# Designing an antibody Fv against a bacterial plasmid stabilization protein

The target was a bacterial plasmid stabilization protein.

Target sequence: MPADKYQVRFLSIAEEDFTEIISFIAADNPTAAFAMANKIEKNLELLSENPNLGRIPREEEIRILGYRYLIVQNYLIFYTMEEKTIFVHRILHGARNYKTLL

Starting Fv, numbered sequentially along its heavy (H:) and light (L:) chains: VH: EVQLVESGPALVKPTQTLTLTCSFSGFSSTTIYPIISWIRQPPGKALEWLALIFIIFDGDYITYSSSLKTRLTISKDTSKSQVVLTMTNMDPVDTATYYCARLGTGDDGRDFSLDLWGRGTLVTVSS VL: QPVLTQPPSASGTPGQRVTISCSGSSSNLGGTDVSWYQQVPGTAPKLLIYGNSERPSGVPDRFSGSKSATSASLAISGLQSEDEADYYCAALDTDPSLQWVFGGGTKLTVL

The predicted pose of the binder on its target:
């Protein structure tokens, strides 16, 4: 049977990450910004129904803190789970050294 | 479930500024970028798009009808889950039913449509 | 004047197939998808077709849509009396700037 739906909450820094990404795209291509925002939202909807869907980081320092991540195009959405809530911590470009940013 | 409700005055005098509010509710915790649009329809006439706000947490992206943009301002009040439209210098020709609607992007994020509409609010501009 | 052009009226008898055209330009229908809206008098518009040809849940399959180049078409097969309504096409437009545009509407009469 499907698990209960998790609530999704953004930490303040993750809200800033999302806004920065979407605003950057919108400056040149507003419809691409709409599409990226939708893609992230659809993945978060899927995650709310399947909280273990994200990959487990290989780095021990991050793994022991309970991080998982989703891949959406060139971005990584880092999250943790607590009770029935998914906390989105960061949305970072995949080429970045995210270990220092978590 | 998800609802949009327009509110504002039923009657406005010429030259006054109209202020309309679209209250939205019933969105899930995964809804992170509502896109709200305003549309009007004079009695017996066609639908006319007015403005759109793409809500991005504390940021936004806004676009207006090119023919009306000098008279329109759209803004958000996220603490109240509301979008506000103002339209300056009202004239009897602006008498219309005013709608707010959500711009959906479909399952692919590319199929733009107004997939959820409020019931509309009639605004009459007196002579 | 509406950016997208529709015939002002259309008619048919029950059981017939009726089509409603929507004509645009490269900055709207040539580059973005069409959607169609049904408006029964005295009510808000309702989404009928999106993504050129997709039906939302609850819309009967006798409604269908298509788009080719800068033109789009809504077809209603098996016409019923409750189909009597106004029909609008719409799309995003990029000229002169990003905006949503509607057609002038088509009043469908069921004879």
């Amino acid at each position: 049977m499907p698990a209960d739906k998790y609530q999704v909450r953004f930490l303040s820094i993750a809200e800033e990450d999302f806004t920065e990404i979407i605003s950057f795209i919108a400056a040149d291509n507003p419809t691409a910004a709409f599409a990226m925002a939708n893609k992230i939202e659809k993945n978060l909807e899927l995650l709310s129904e399947n909280p273990n869907l994200g990959r487990i980081p290989r780095e021990e320092e991050i793994r022991i803190l309970g991080y998982r991540y989703l891949i959406v195009q060139n971005y990584l959405i880092f999250y943790t789970m607590e009770e029935k809530t998914i906390f989105v911590h960061r949305i970072l470009h995949g080429a970045r050294n995210y270990k220092t940013l978590l | 479930e998800v609802q949009l409700v327009e509110s504002g005055p039923a009657l406005v005098k010429p030259t006054q500024t109209l202020t309309l509010t679209c209250s939205f509710s019933g969105f899930s915790s995964t809804t992170i970028y509502p896109i709200i649009s305003w549309i009007r329809q004079p009695p017996g006439k066609a639908l006319e798009w007015l403005a759109l706000i793409f809500i991005i947490f504390d940021g936004d992206y806004i676009t207006y009808s090119s023919s009306l943009k000098t008279r329109l301002t759209i803004s958000k009040d996220t603490s109240k889950s509301q979008v506000v439209l103002t339209m300056t210098n009202m004239d009897p020709v602006d008498t219309a039913t005013y709608y707010c609607a959500r711009l959906g992007t479909g399952d692919d994020g590319r199929d733009f449509s107004l997939d959820l509409w409020g019931r509309g609010t009639l605004v009459t501009v007196s002579s | 004047q509406p950016v997208l052009t529709q015939p002002p009226s259309a008619s048919g008898t029950p059981g017939q197939r009726v089509t409603i055209s929507c004509s645009g330009s490269s900055s709207n229908l040539g580059g973005t998808d069409v959607s169609w809206y049904q408006q029964v008098p005295g009510t808000a518009p309702k989404l009928l077709i999106y993504g050129n040809s997709e039906r939302p849940s609850g819309v009967p399959d006798r409604f269908s849509g298509s788009k080719s180049a800068t033109s789009a078409s809504l077809a209603i097969s098996g016409l019923q009396s409750e189909d009597e309504a106004d029909y609008y096409c719409a799309a995003l437009d990029t000229d002169p700037s990003l905006q949503w545009v509607f057609g002038g509407g088509t009043k469908l009469t069921v004879l």

All structures and binding outcomes were computed, and none was measured experimentally.

## CDR-H2 and the CDR3 loops

In trial 1, the binder bearing H:isoleucine 56 to glycine was predicted to bind far worse than its parent, the starting design, which was retained. In CDR-H2, H:Ile56 had rested against target Phe18, Thr19 and Ile22, with a backbone hydrogen bond to Thr19. Glycine held none of these contacts, and neighboring H:Phe57 lost target Phe10 and Phe18. Removing the side chain probably uncovered a hydrophobic patch and loosened the loop.

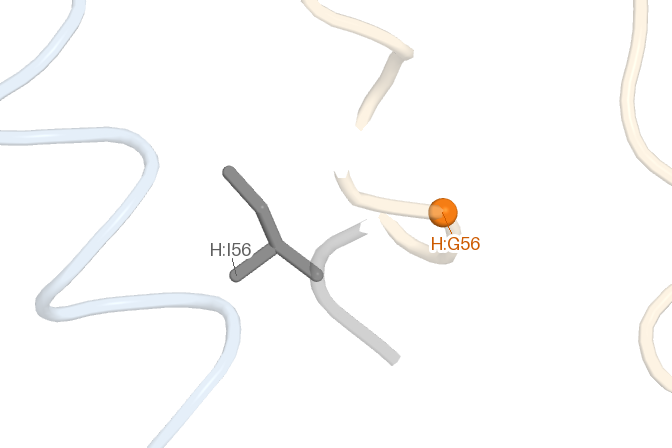
H:isoleucine 56 to glycine, with the old binder laid onto the new pose and no target residue near enough to draw; close-ups show old side chains in gray, new ones in orange and any target residues in blue. The close-ups each come from a single predicted structure, whose polar contacts are dashed; the text follows the consensus of the predictions, so the two can differ.

Trial 2's variant, H:aspartate 111 to threonine, was predicted to bind better and became the parent. Neither side chain at this CDR-H3 position made lasting contact with the target. In CDR-H1, H:Ser28 and H:Thr30 gained hydrogen bonds to target Glu41. Any benefit from removing the negative charge was presumably indirect.

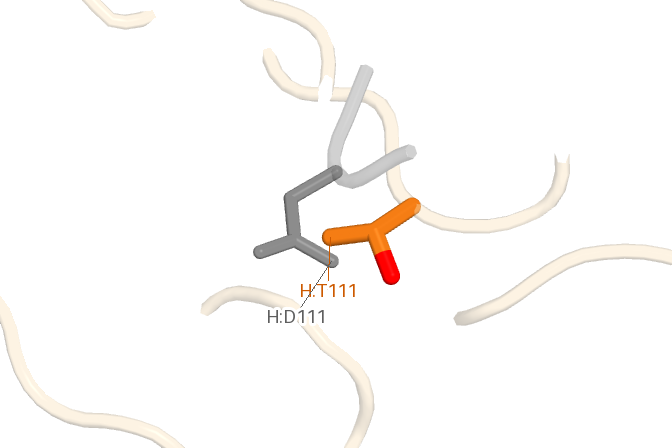
H:aspartate 111 to threonine, with no target residue near enough to draw.

For L:serine 97 to asparagine in trial 3, the predicted effect on binding was neutral, so the parent stayed. This CDR-L3 position did not engage the target before or after, leaving the longer polar side chain without a steady partner there.

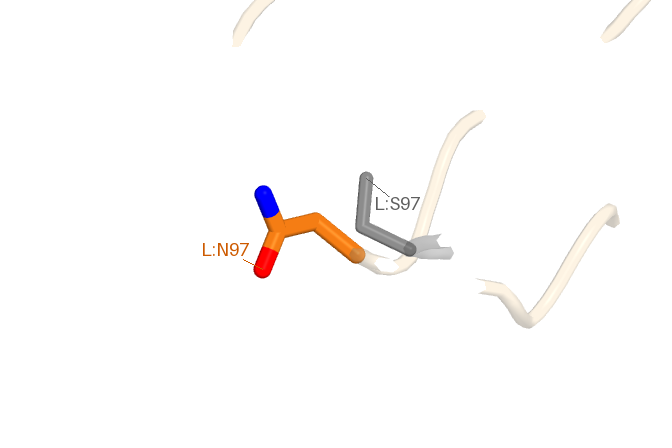
L:serine 97 to asparagine, with no target residue within drawing range.

## CDR-H1 and CDR-H2

Introduced in trial 4, H:threonine 31 to phenylalanine left predicted affinity about the same and was not kept. In CDR-H1, threonine had only grazed target Val8 and Phe10, whereas the ring lay against both and reached Glu41 and Leu44. However, H:Ser28 lost its hydrogen bond to target Glu41, H:Ser29 its backbone bond to Val8, and H:Thr30 its contact with Leu44. These losses may have canceled the added packing.

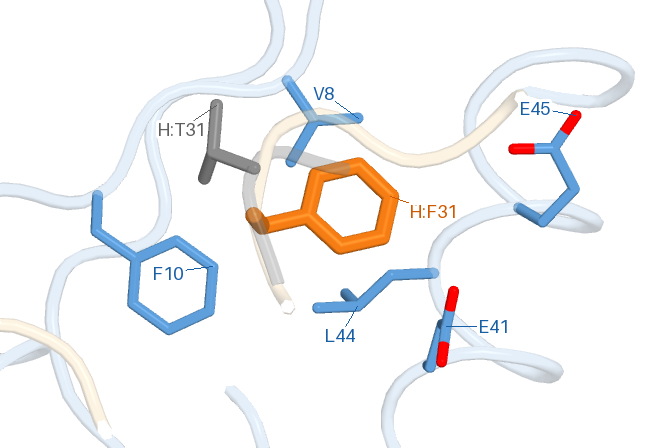
H:threonine 31 to phenylalanine, with target Val8, Phe10, Glu41, Leu44 and Glu45.

The binder bearing H:isoleucine 56 to glutamate, in trial 5, fell far below the parent in predicted binding and was discarded. It adopted a different pose, in which position 56 left target Phe18, Thr19 and Ile22 to lie against Tyr75 and His93, hydrogen bonding to the tyrosine. Burying a charge in the original, largely nonpolar patch was probably too costly.

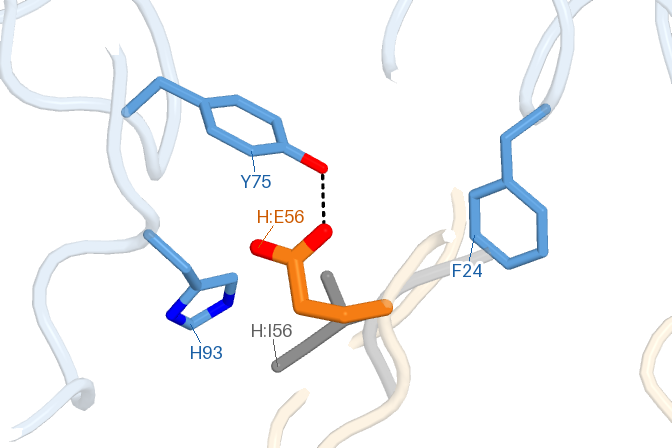
H:isoleucine 56 to glutamate, with the old binder laid onto the new pose beside target Phe24, Tyr75 and His93.

Trial 6's variant, H:phenylalanine 57 to threonine, was dropped for weaker predicted binding. The ring had spanned target Phe10, Glu15 and Phe18, bridging a strand and a helix, while threonine merely brushed Thr19. CDR-H1 also lost hydrogen bonds to target Val8 and Glu41. Threonine appeared too small and polar to cover this aromatic surface.

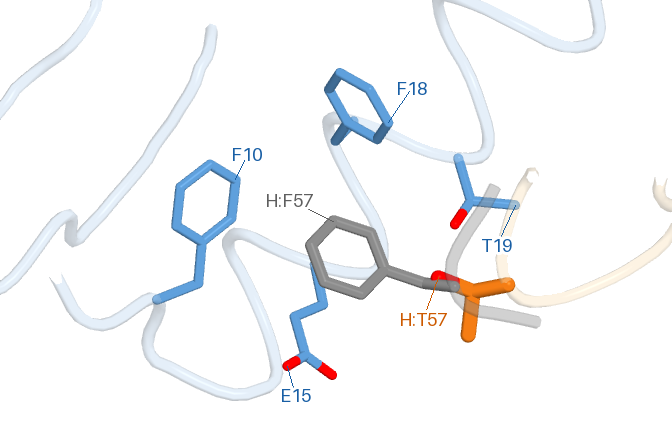
H:phenylalanine 57 to threonine, with target Phe10, Glu15, Phe18 and Thr19.

For H:isoleucine 56 to threonine in trial 7, the computed binding outlook was negative, and the parent stood. Threonine still met target Phe18 and Ile22 but no longer Thr19, and CDR-H1 again lost hydrogen bonds to target Val8 and Glu41. Branched like isoleucine but shorter and more polar, it preserved part of the packing, which may explain why it cost less than glycine or glutamate.

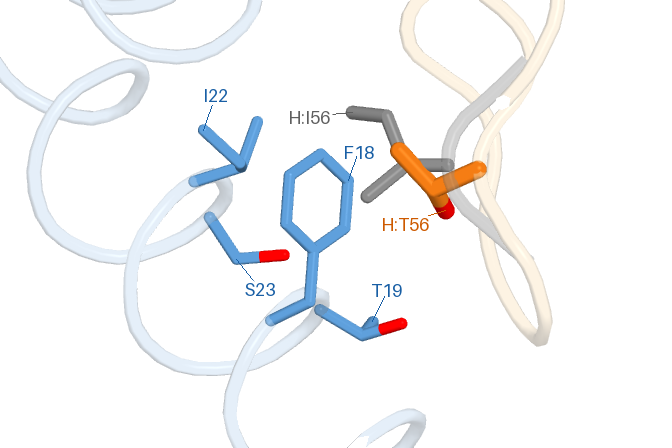
H:isoleucine 56 to threonine, with target Phe18, Thr19, Ile22 and Ser23.

In trial 8, H:serine 28 to histidine roughly conserved the modeled affinity and was not carried forward. Serine had hydrogen bonded to target Glu41, whereas histidine only skimmed Gln7. H:Thr30 lost its bond to Glu41 too, suggesting that these particular bonds contributed little.

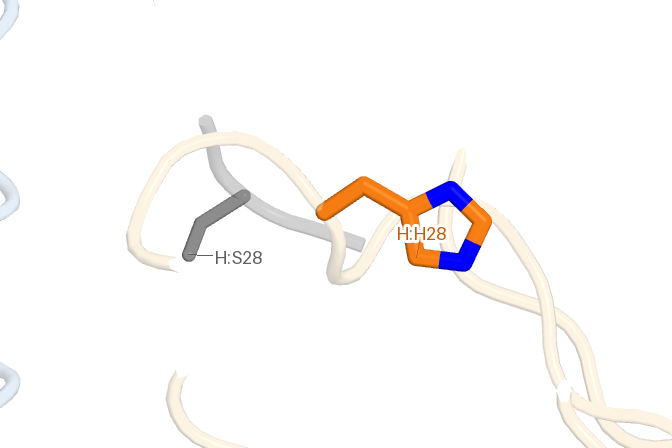
H:serine 28 to histidine, with the old binder laid onto the new pose and no target residue near enough to draw.

## Loops around the target helices

The binder bearing L:threonine 32 to phenylalanine, in trial 9, outperformed the parent in predicted binding and replaced it. Threonine in CDR-L1 had made no stable contact, but the larger ring reached target Thr31, as L:Leu98 now did too. H:Ser29 exchanged one hydrogen bond to the target Val8 backbone for another, while H:Ser28 and H:Thr30 lost theirs to Glu41. Fuller burial of target Thr31 plausibly outweighed those losses.

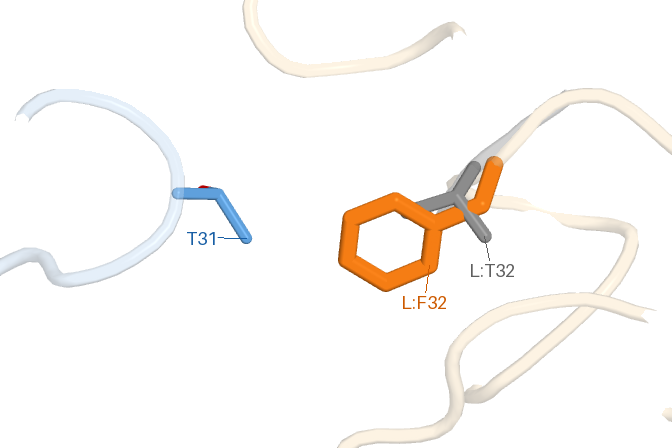
L:threonine 32 to phenylalanine, with target Thr31.

Trial 10's variant, H:phenylalanine 112 to asparagine, was predicted to bind far worse and was dropped. The CDR-H3 ring had pressed against target Thr31 and Phe34, while asparagine scarcely reached Phe34. New packing between H:Thr105 and target Asn38 did not compensate. A small polar amide was probably a poor replacement for ring-to-ring contact.

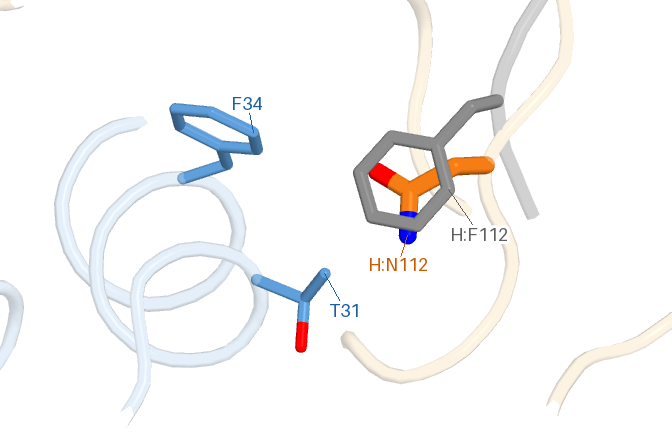
H:phenylalanine 112 to asparagine, with target Thr31 and Phe34.

For H:aspartate 58 to asparagine in trial 11, the predicted binding outlook was neutral, and aspartate stayed. Both residues made only glancing contact with target Thr19. Since the edit preserved shape while removing charge, the charge at this CDR-H2 position seemed unimportant.

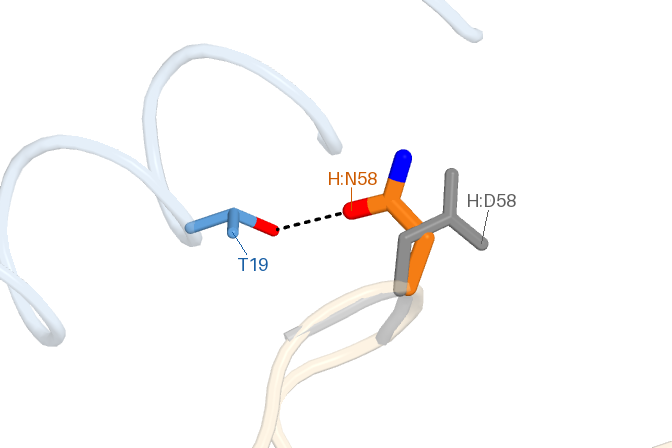
H:aspartate 58 to asparagine, with target Thr19.

Introduced in trial 12, H:tyrosine 61 to alanine severely compromised predicted affinity and was rejected. This CDR-H2 tyrosine had covered target Pro30 and Phe34, and alanine reached neither. H:Ile56 also lost its backbone hydrogen bond to target Thr19. Aromatic rings pack well against both proline and phenylalanine, so losing the ring was the likely cause.

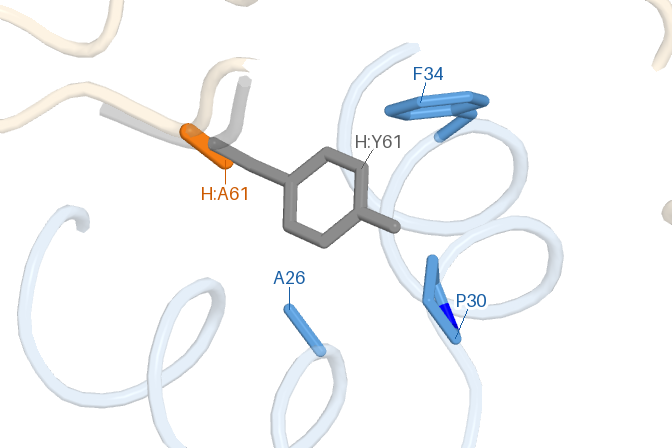
H:tyrosine 61 to alanine, with target Ala26, Pro30 and Phe34.

The binder bearing H:glycine 106 to serine, in trial 13, was predicted to perform like the parent and was set aside. Either residue at this CDR-H3 position lay just at the edge of target Ala35 and Asn38. The added hydroxyl found no target partner, and H:Thr105 lost its backbone hydrogen bond to Asn38 without evident cost.

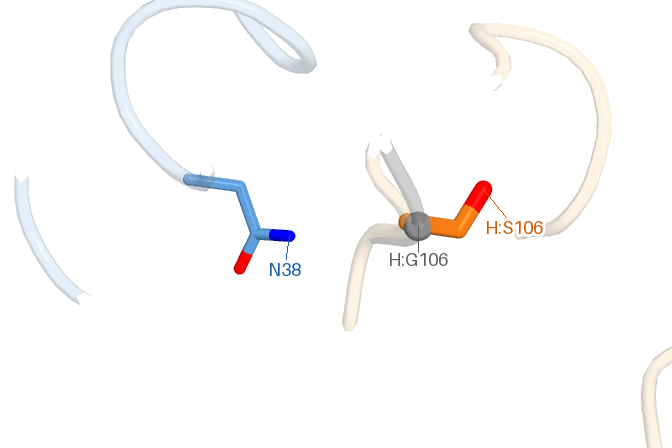
H:glycine 106 to serine, with target Asn38.

Trial 14's variant, H:proline 34 to leucine, had stronger predicted binding and became the parent. Neither residue held a contact with the target. Nearby in CDR-H1, however, H:Ser29 gained packing against target Gln7, and H:Ile32 against Ile40 and Leu44, while H:Leu103 lost contact with target Phe34. Releasing proline's backbone constraint may have let CDR-H1 settle more closely.

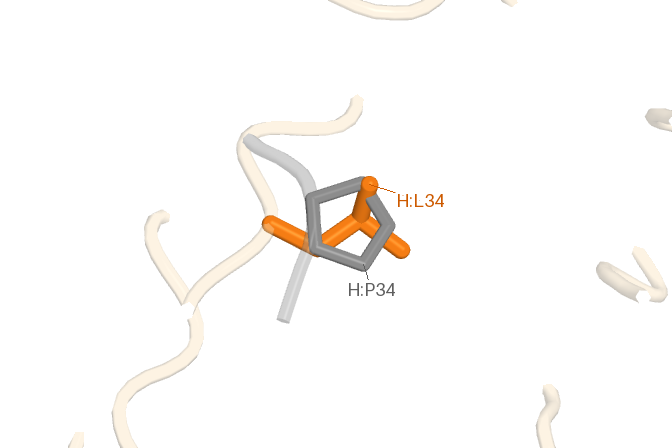
H:proline 34 to leucine, with no target residue within drawing range.

For H:glycine 59 to serine in trial 15, the expected effect on binding was neutral, and the parent was retained. Glycine in CDR-H2 had lightly touched target Thr19, whereas serine hydrogen bonded to target Ser23. H:Ile56 meanwhile lost its backbone bond to Thr19, so the edit may simply have traded one polar contact for another.

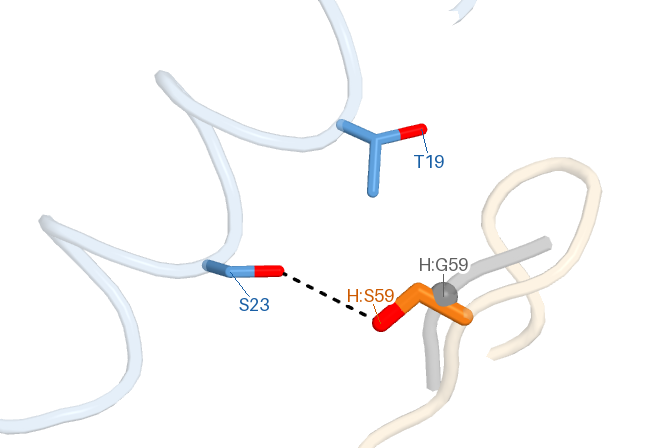
H:glycine 59 to serine, with target Thr19 and Ser23.

## The whole interface

The best design came from trial 14 and combined H:aspartate 111 to threonine, L:threonine 32 to phenylalanine and H:proline 34 to leucine. It was predicted to bind far better than the starting design, with a confidently modeled interface.

Final Fv: VH: EVQLVESGPALVKPTQTLTLTCSFSGFSSTTIYLIISWIRQPPGKALEWLALIFIIFDGDYITYSSSLKTRLTISKDTSKSQVVLTMTNMDPVDTATYYCARLGTGDDGRTFSLDLWGRGTLVTVSS VL: QPVLTQPPSASGTPGQRVTISCSGSSSNLGGFDVSWYQQVPGTAPKLLIYGNSERPSGVPDRFSGSKSATSASLAISGLQSEDEADYYCAALDTDPSLQWVFGGGTKLTVL

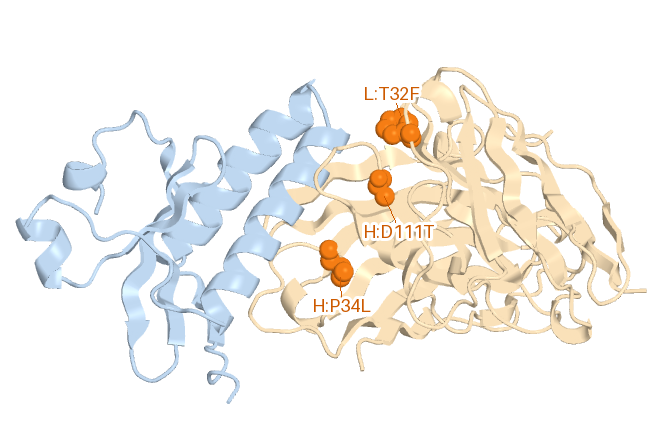
The final complex, with the target in pale blue, the binder in pale orange and side chains that differ from the start as orange spheres.

The predictions favored large hydrophobic side chains over two target patches. Target Phe10, Phe18 and Ile22 were best served by aliphatic H:Ile56 and aromatic H:Phe57. Target Pro30, Thr31 and Phe34 favored rings at H:Tyr61, H:Phe112 and L:Phe32. H:Ile32, H:Phe54 and L:Leu98 added packing, H:Tyr33 hydrogen bonded to target Asn38, and H:Asp107 formed a salt bridge with target Lys42, although none of these was tested by an edit.

Away from direct contact, the predictions favored H:Leu34 and H:Thr111, perhaps through loop shape. New contacts brought no gain at H:Phe31 or H:Ser59, where neighbors lost theirs. The edits to avoid were those that put small, polar or charged residues in place of H:Ile56, or small or polar ones in place of the rings at H:Phe57, H:Tyr61 and H:Phe112.